# Nanobody variants against a Nocardia NIPSNAP protein

A glutamate near the end of the target chain stood out in this binding site, its acidic side chain set among the valines and leucine of a strand. The target was a NIPSNAP protein from Nocardia, and the binder was a nanobody. All structures and changes in binding described here were computed, and none was tested at the bench.

Target sequence: MTTTVTVIDEIAVPRERVEEWSRRWRSDYLPGAGDRGMRVIRQCRGFTSADTVTLLIQWELPGIYEFYRMRAAAGADDGVSRFWQWTDSLAVARSRRVLEEVR

Starting nanobody: EVQLVESGGGLVQPGGSLRLSCAASGFTFSDYYMSWVRQAPGKGLEWIGRISYDGDTLYNPSLKSLVTISRDNSKNTLYLQMNSLRAEDTATYYCARPEIVYYRGKLYLALDKAYWGQGTTVTVSS

Computed backbone of the complex, before any changes:
């Protein structure tokens, strides 16, 4: 018996960089994430301050095993590393939560 | 303060068996899920399995026939029994306590936010 795993990305970026970040995320990150088994469930925006927007992206994977396989594959992919390094060069902050529902 | 201390690692011959222990302190052990994870040299983390506070287990499908996770709540100790060991099982083995969180009205194990032990190294070599 397996339960799904929810991954939640919060990326706080300067307001003027929101569209650039979203475009690069969609073109450079999202296809590979899908290939690694991550499916987007929800996207939201929130205002952290007058100058900062927080992007919330919720992903789902089928289970813990698939999550660890995805993480290993991401760690072996230089493109994933470069995307997050670029994100860190412009983001105010980011975080990732990884949650498995308890029944 | 939460502490997790693994022990029982060492050198073992192919085909051998080994039982690892994880001594827990600083929290009510019987209230928490516990996990085992390993990392082979130069590789990413590999999830082995988890055990609920009442003993229900879930295992990595590729390891299910080779490992057994158990716990003794009266001794605050988590165990990993490994059998039929091979060279590819050489790794540092960690126990971990995932946090339990509420999110949008539901209960989750937070896999990103866990307390980790220091690890114990198992070397399988002839």
């Amino acid at each position: 018996m397996t339960t799904t795993v929810t991954v939640i990305d919060e990326i706080a970026v300067p307001r003027e960089r929101v569209e650039e970040w979203s475009r690069r995320w969609r073109s450079d990150y999202l296809p590979g994430a899908g290939d690694r088994g991550m499916r987007v469930i929800r996207q939201c925006r929130g205002f952290t301050s007058a100058d900062t927007v927080t992007l919330l992206i919720q992903w789902e994977l089928p289970g813990i095993y698939e999550f660890y396989r995805m993480r290993a594959a991401a760690g072996a992919d230089d493109g994933v590393s470069r995307f997050w390094q670029w994100t860190d060069s412009l983001a105010v902050a980011r975080s990732r939560r990884v949650l498995e529902e308890v029944r | 303060e939460v502490q997790l201390v693994e022990s029982g690692g060492g050198l073992v011959q192919p085909g051998g068996s080994l039982r690892l222990s994880c001594a827990a302190s600083g929290f009510t052990f019987s209230d928490y899920y516990m996990s085992w994870v390993r990392q082979a040299p130069g590789k990413g983390l590999e999830w082995i399995g988890r055990i609920s506070y009442d003993g229900d287990t879930l295992y990595n499908p590729s390891l299910k026939s080779l490992v057994t996770i158990s716990r003794d709540n009266s001794k605050n100790t988590l165990y990993l029994q490994m059998n039929s060991l091979r060279a590819e099982d050489t790794a540092t083995y960690y126990c971990a306590r995932p946090e339990i969180v509420y999110y949008r009205g539901k209960l989750y194990l937070a896999l990103d936010k866990a307390y980790w032990g220091q690890g114990t190294t198992v070397t399988v070599s002839s």

Residues were numbered sequentially along each chain, without an antibody scheme. The glutamate, target Glu100, formed a salt bridge with Arg50 in the binder's CDR2. CDR3 ran alongside the strand, with binder Leu107, Leu109 and Leu111 making backbone hydrogen bonds to target Val102, Glu100 and Val98, respectively. The nanobody framework covered a helical patch formed by target Ile64, Tyr65 and Tyr68.

Every mutation was in the binder. Each variant was built on and compared with the reference, meaning the best design up to that point.

Variant 1. Arg50Tyr, Arg104Lys, Tyr108Trp and Leu111Gln together left predicted binding about the same. The salt bridge to target Glu100 gave way to hydrogen bonds from binder Tyr50 and Gln111, which may have compensated for it. The tryptophan covered the same strand residues as the tyrosine, and binder Lys104 still held a positive charge near target Arg42. The starting design remained the reference.

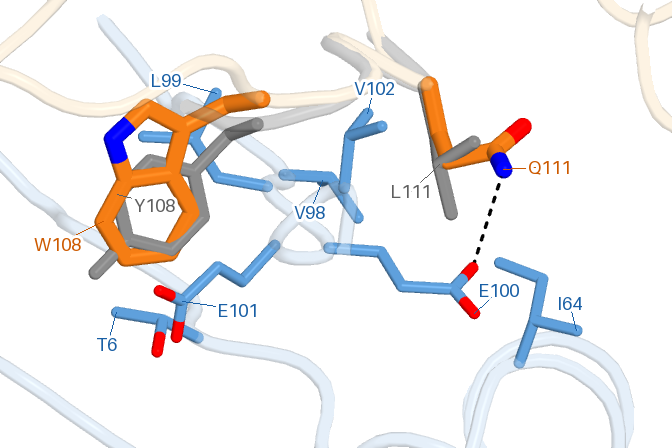
Tyr108Trp and Leu111Gln, with old side chains in gray, new ones in orange, and target residues including Ile64, Leu99 and Glu100 in blue. Each close-up shows one of several predicted models, with close polar atoms joined by dashes; a bond that most other predictions lack is treated as absent in the text.

Variant 2. Arg50Asn alone made predicted binding weaker and was dropped. Asparagine still reached target Glu100, but a neutral hydrogen bond replaced the salt bridge. In this setting, that was probably too little support for the carboxylate.

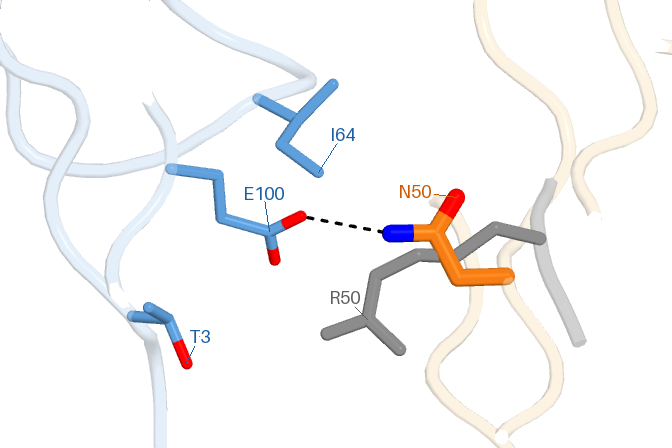
Arg50Asn with target Thr3, Ile64 and Glu100.

Variant 3. With Lys113Glu in CDR3, predicted binding was essentially unchanged. The lysine had only grazed target Arg97, whereas glutamate formed a salt bridge with it. Charged groups give up favorable contact with water when they pair, which may have offset the attraction. The mutation was not kept.

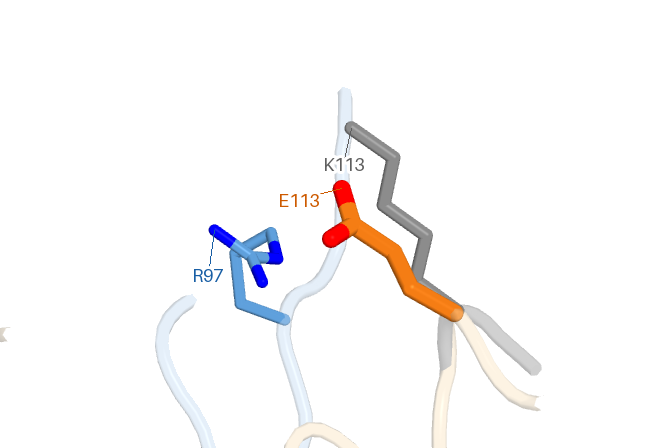
Lys113Glu with target Arg97.

Variant 4. Leu107Phe also made little difference to predicted binding and was set aside. The residue lost its packing against target Val102 but kept the backbone hydrogen bond, while binder Lys106 settled against target Glu101. The main chain may have mattered more here than the choice of hydrophobic side chain.

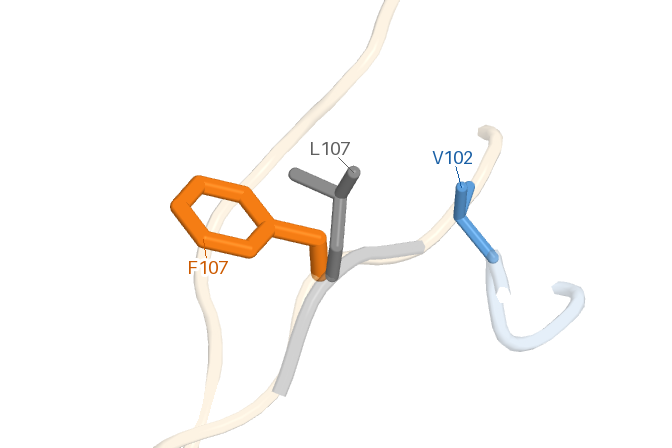
Leu107Phe with target Val102.

Variant 5. Tyr108Leu gave much stronger predicted binding and became the reference. Leucine lay against target Leu99, Glu100 and Glu101 just as tyrosine had, so the contact changes were elsewhere. Target Arg103 gained a hydrogen bond from binder Tyr53 and a backbone pairing with binder Leu107. Binder Lys106 packed against target Glu101, while binder Tyr103 left target Ile8 and Leu99. The smaller side chain may have let this version of the loop fit the target's tail more closely.

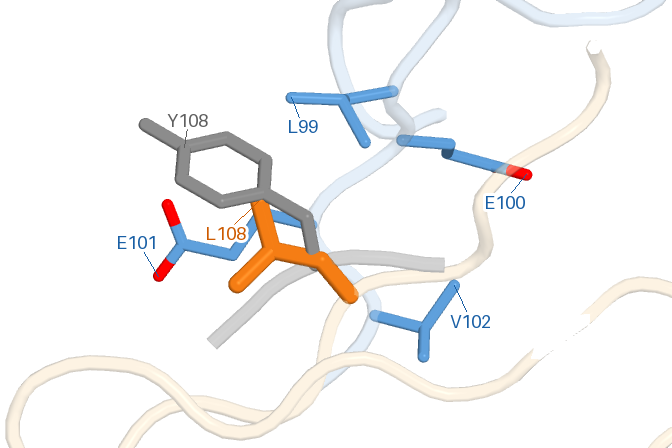
Tyr108Leu with target Leu99, Glu100, Glu101 and Val102.

Variant 6. Combining Leu58Val, Tyr102Phe, Lys106Ile and Leu111Gly made predicted binding much weaker. The complex could not be modeled reliably, leaving only the old contacts as a guide. Binder Leu58 and Tyr102 had been peripheral, but Lys106 had formed a salt bridge with target Glu101, and Leu111 had rested on target Ile64 and Val98. Glycine would remove that packing and loosen the backbone, although no single mutation could be blamed. All four were discarded.

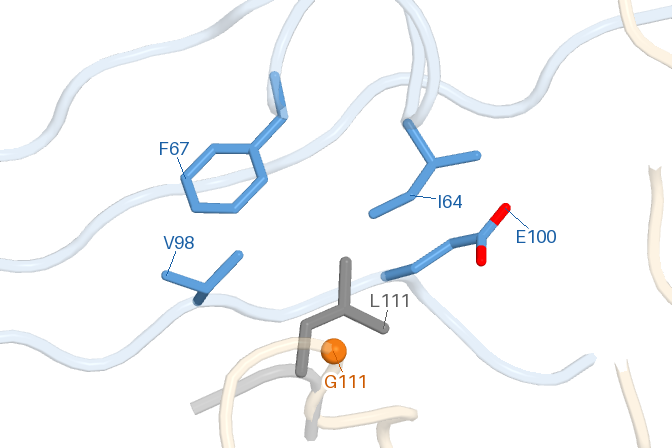
Leu111Gly with target Ile64, Phe67, Val98 and Glu100.

Variant 7. After Lys106Val and Asp112Phe, predicted binding was again much weaker, and the reference stood. No dependable binding geometry emerged. Both mutations replaced a salt-bridging residue with a hydrophobic one: binder Lys106 had paired with target Glu101, and binder Asp112 with target Arg97. Losing charge pairs at both ends of the strand plausibly destabilized the loop's placement.

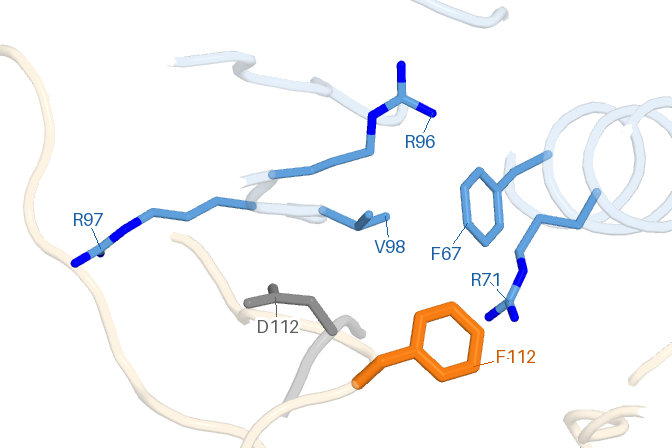
Asp112Phe with target Phe67, Arg71, Arg96, Arg97 and Val98.

Variant 8. Ala110Glu with Asp112Phe likewise produced much weaker predicted binding and was rejected. Phenylalanine touched target Phe67 and Val98, but lacked the aspartate's salt bridge to Arg97 and hydrogen bond to the Val98 backbone. Binder Glu110 bonded to that backbone instead, and the nanobody shifted. Despite some new contacts, binder Val37 and Trp47 lost their packing on target Tyr68 and Tyr65, respectively, and binder Tyr53 lost its bond to target Arg103. Asp112Phe was thus a shared suspect in two large losses, though never tried alone.

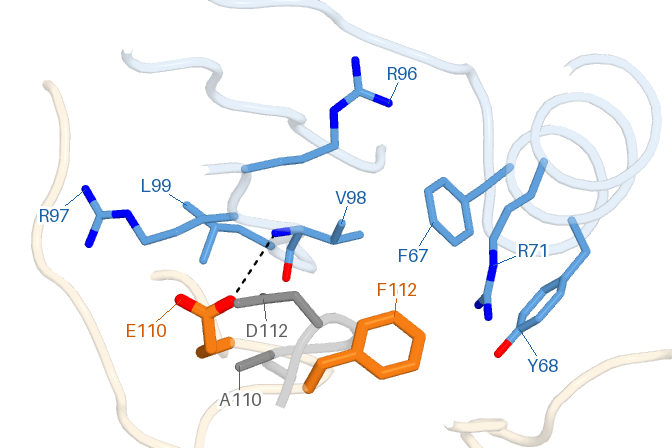
Asp112Phe and Ala110Glu with target residues including Phe67, Arg97, Val98 and Leu99.

Variant 9. Leu107Gln and Leu111Tyr made predicted binding much stronger, and both entered the reference. Glutamine preserved the leucine's contacts with target Val102 and Arg103. Tyrosine kept the backbone bond to target Val98 and the packing on Ile64 and Val98, then added packing and a hydrogen bond to Glu100. A ring tipped with a hydroxyl suits a hydrophobic patch bordered by a carboxylate, so binder Tyr111 seemed the likelier contributor, but the two mutations were not separated.

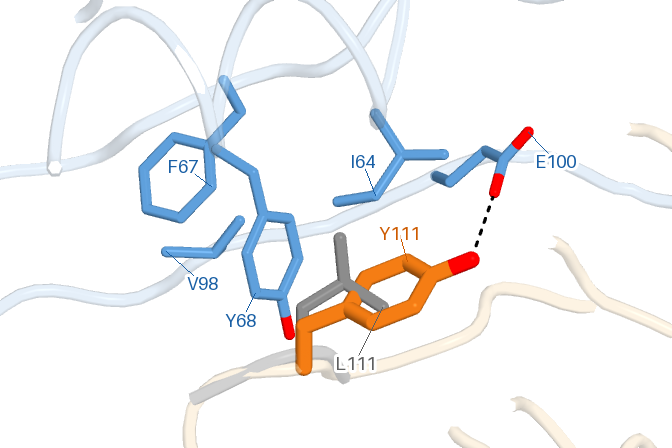
Leu111Tyr with target Ile64, Phe67, Tyr68, Val98 and Glu100.

Variant 10. Glu99Pro and the reversal Leu108Tyr left predicted binding roughly level, so the reference did not change. Proline gave up a marginal contact with target Arg97. Binder Gln107 lost its backbone bond to target Arg103 and its packing on Val102, while binder Ile100 met that valine and binder Tyr103 returned to target Ile8 and Leu99. Either leucine's earlier advantage depended on its surroundings, or the proline offset its removal.

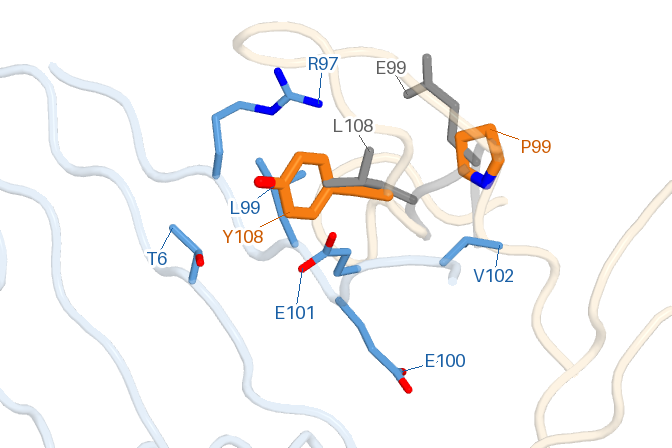
Leu108Tyr and Glu99Pro with target residues including Arg97, Leu99, Glu101 and Val102.

Variant 11. Arg50Asn and Pro98Ile, together with Glu99Pro and Leu108Tyr, yielded stronger predicted binding, and all four were carried forward. The contacts did not readily explain the gain. Binder Ile100 and Leu109 gained packing on target Val102 and Glu100, respectively, but the salt bridge from position 50 disappeared, as did binder Gln107's contacts with target Arg103. Neither Ile98 nor Pro99 of the binder touched the target consistently. Comparison with variant 10 pointed to Arg50Asn, Pro98Ile or both. Moving the proline may have reshaped CDR3, and binder Tyr111, now bonded to target Glu100, may have made the arginine dispensable.

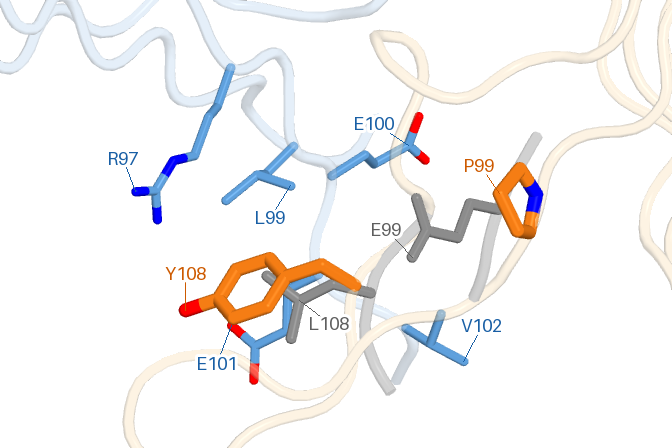
Leu108Tyr and Glu99Pro with target Arg97 and Leu99 through Val102.

Variant 12. Changing four consecutive residues through Lys106His, Gln107Tyr, Tyr108Arg and Leu109Met made predicted binding much weaker. The model gave no trustworthy placement for the nanobody. Binder residues 107 to 109 had covered target Leu99 through Val102 and supplied much of the backbone pairing, so replacing them together may have disrupted that alignment. The reference was retained.

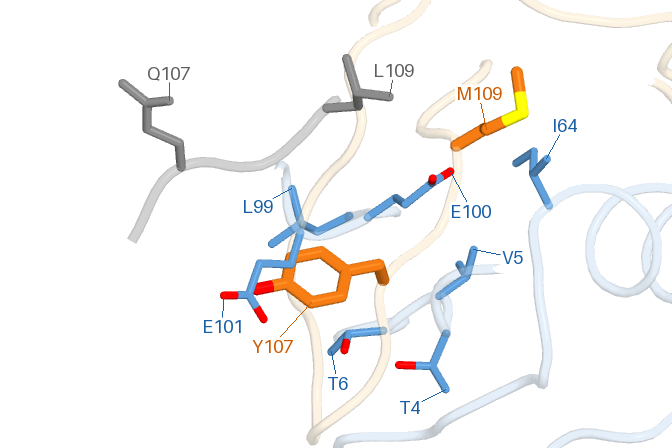
Gln107Tyr and Leu109Met laid onto the reference's pose, with target residues including Ile64, Leu99, Glu100 and Glu101.

Variant 13. Tyr103Phe with Gln107Glu had no clear effect on predicted binding, and neither was adopted. Unlike the tyrosine, phenylalanine rested steadily on target Ile8 and Leu99, and binder Arg104 gained a hydrogen bond to target Gln58. Glutamate reproduced the glutamine's contacts with target Val102. Added contacts alone were therefore a poor guide to the outcome.

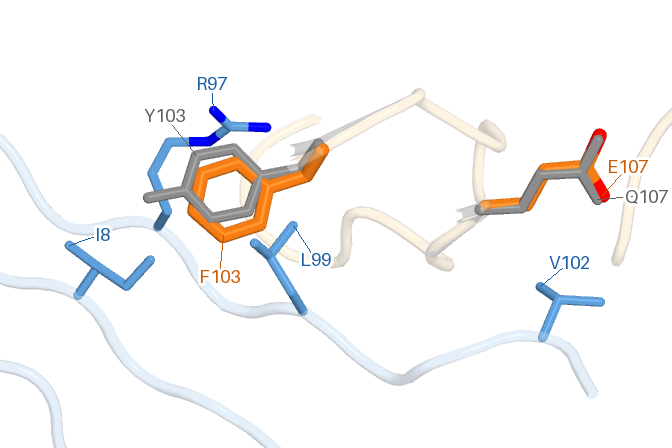
Gln107Glu and Tyr103Phe with target Ile8, Arg97, Leu99 and Val102.

Variant 14. Tyr108Phe left predicted binding about where it was. The ring still lay across target Leu99, Glu100 and Glu101, suggesting that the hydroxyl contributed little. Tyrosine stayed in the reference.

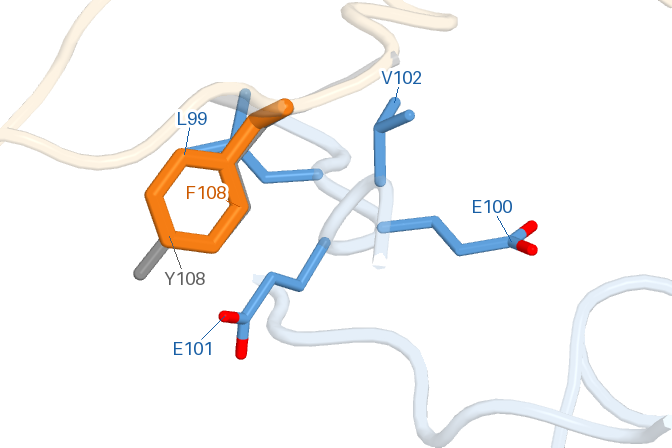
Tyr108Phe with target Leu99 through Val102.

Variant 15. With Leu109Phe and Ala110Asp, predicted binding became weaker, and the pair was dropped. Phenylalanine retained the leucine's contacts with target Glu100 and Val102. Where alanine had only brushed the strand, aspartate formed a salt bridge with target Arg97 and touched Leu99, but binder Asp112 lost its hydrogen bond to the target Val98 backbone. Competition between the nearby aspartates or the bulk of the ring could have been responsible.

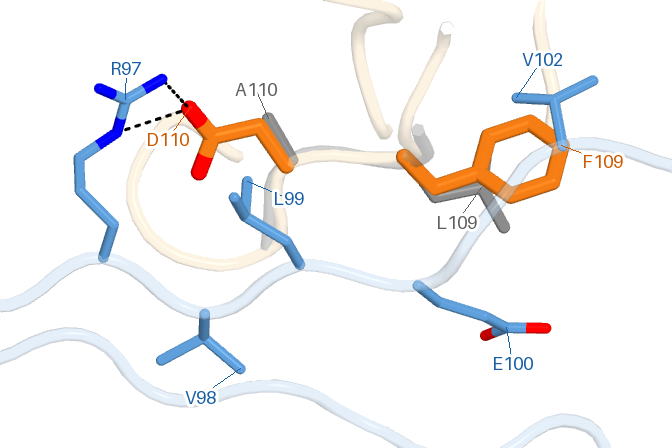
Leu109Phe and Ala110Asp with target Arg97 through Glu100 and Val102.

Variant 16. Tyr108Asn gave predicted binding similar to that of the reference, which stayed in place. The small polar side chain contacted the same stretch, target Leu99 to Glu101, and added a hydrogen bond to the Glu101 backbone. This position did not appear to need an aromatic ring.

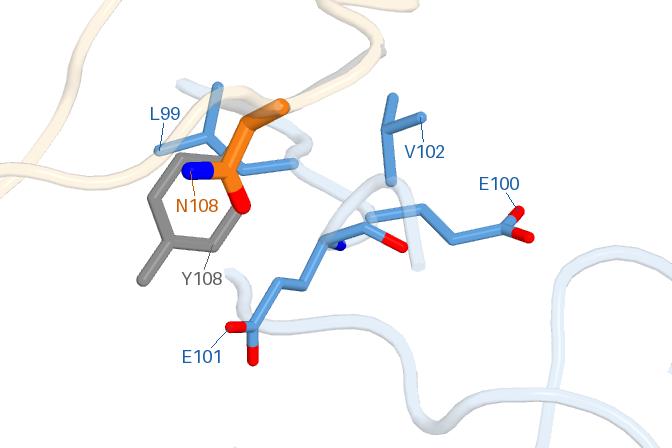
Tyr108Asn with target Leu99 through Val102.

Variant 17. Asn50Arg, Ala110Glu, Tyr111Leu and Asp112His together led to weaker predicted binding and were not kept. Arginine restored the salt bridge to target Glu100, but leucine lacked the tyrosine's packing and hydrogen bond there. Binder Glu110 touched target Leu99, and histidine kept the bond to the target Val98 backbone while removing a negative charge beside Arg97. Binder Leu45 and Ile100 also parted from target Tyr68 and Val102, respectively. The result was consistent with an important role for binder Tyr111, without isolating it.

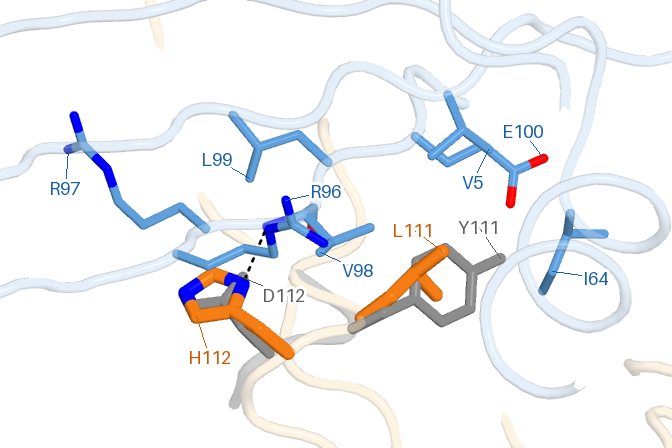
Tyr111Leu and Asp112His with target residues including Ile64, Arg97, Val98 and Glu100.

The best design overall was variant 11, with a confidently modeled interface and much stronger predicted binding than the start. It carried Arg50Asn, Pro98Ile, Glu99Pro, Leu107Gln and Leu111Tyr, with position 108 back at its original tyrosine.

Final nanobody: EVQLVESGGGLVQPGGSLRLSCAASGFTFSDYYMSWVRQAPGKGLEWIGNISYDGDTLYNPSLKSLVTISRDNSKNTLYLQMNSLRAEDTATYYCARIPIVYYRGKQYLAYDKAYWGQGTTVTVSS

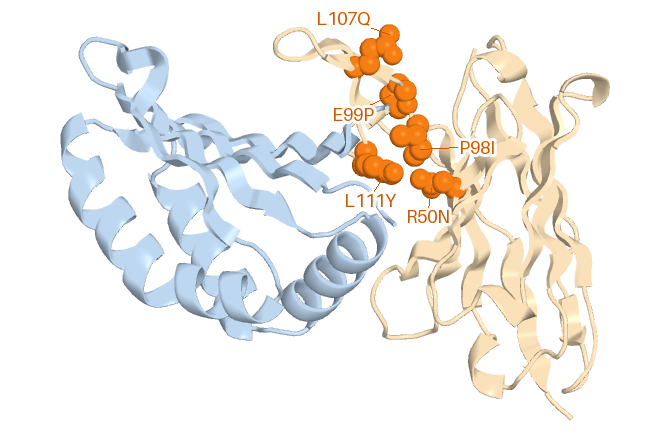
The final complex, with the target in pale blue, the binder in pale orange, and side chains that differ from the start as orange spheres.

The predictions favored a binder that held both the target's strand and its helical patch. Binder positions 107, 109 and 111 paired through their backbones with target Val102, Glu100 and Val98. The mostly hydrophobic framework group of Val37, Leu45, Trp47, Asn60 and Pro61 covered target Ile64, Tyr65 and Tyr68, although these binder positions were never varied.

Among binder side chains, the favored arrangement had tyrosine at 111 to span the hydrophobic patch and target Glu100, leucine at 109 against target Val102, and aspartate at 112 beside target Arg97. Position 110 stayed small and neutral. Positions 107 and 108 accepted several chemistries, and arginine at 50 appeared useful mainly when no other side chain hydrogen-bonded to target Glu100. The predictions disfavored combinations containing glycine at 111, phenylalanine at 112 or an acid at 110, as well as wholesale replacement of residues 106 to 109.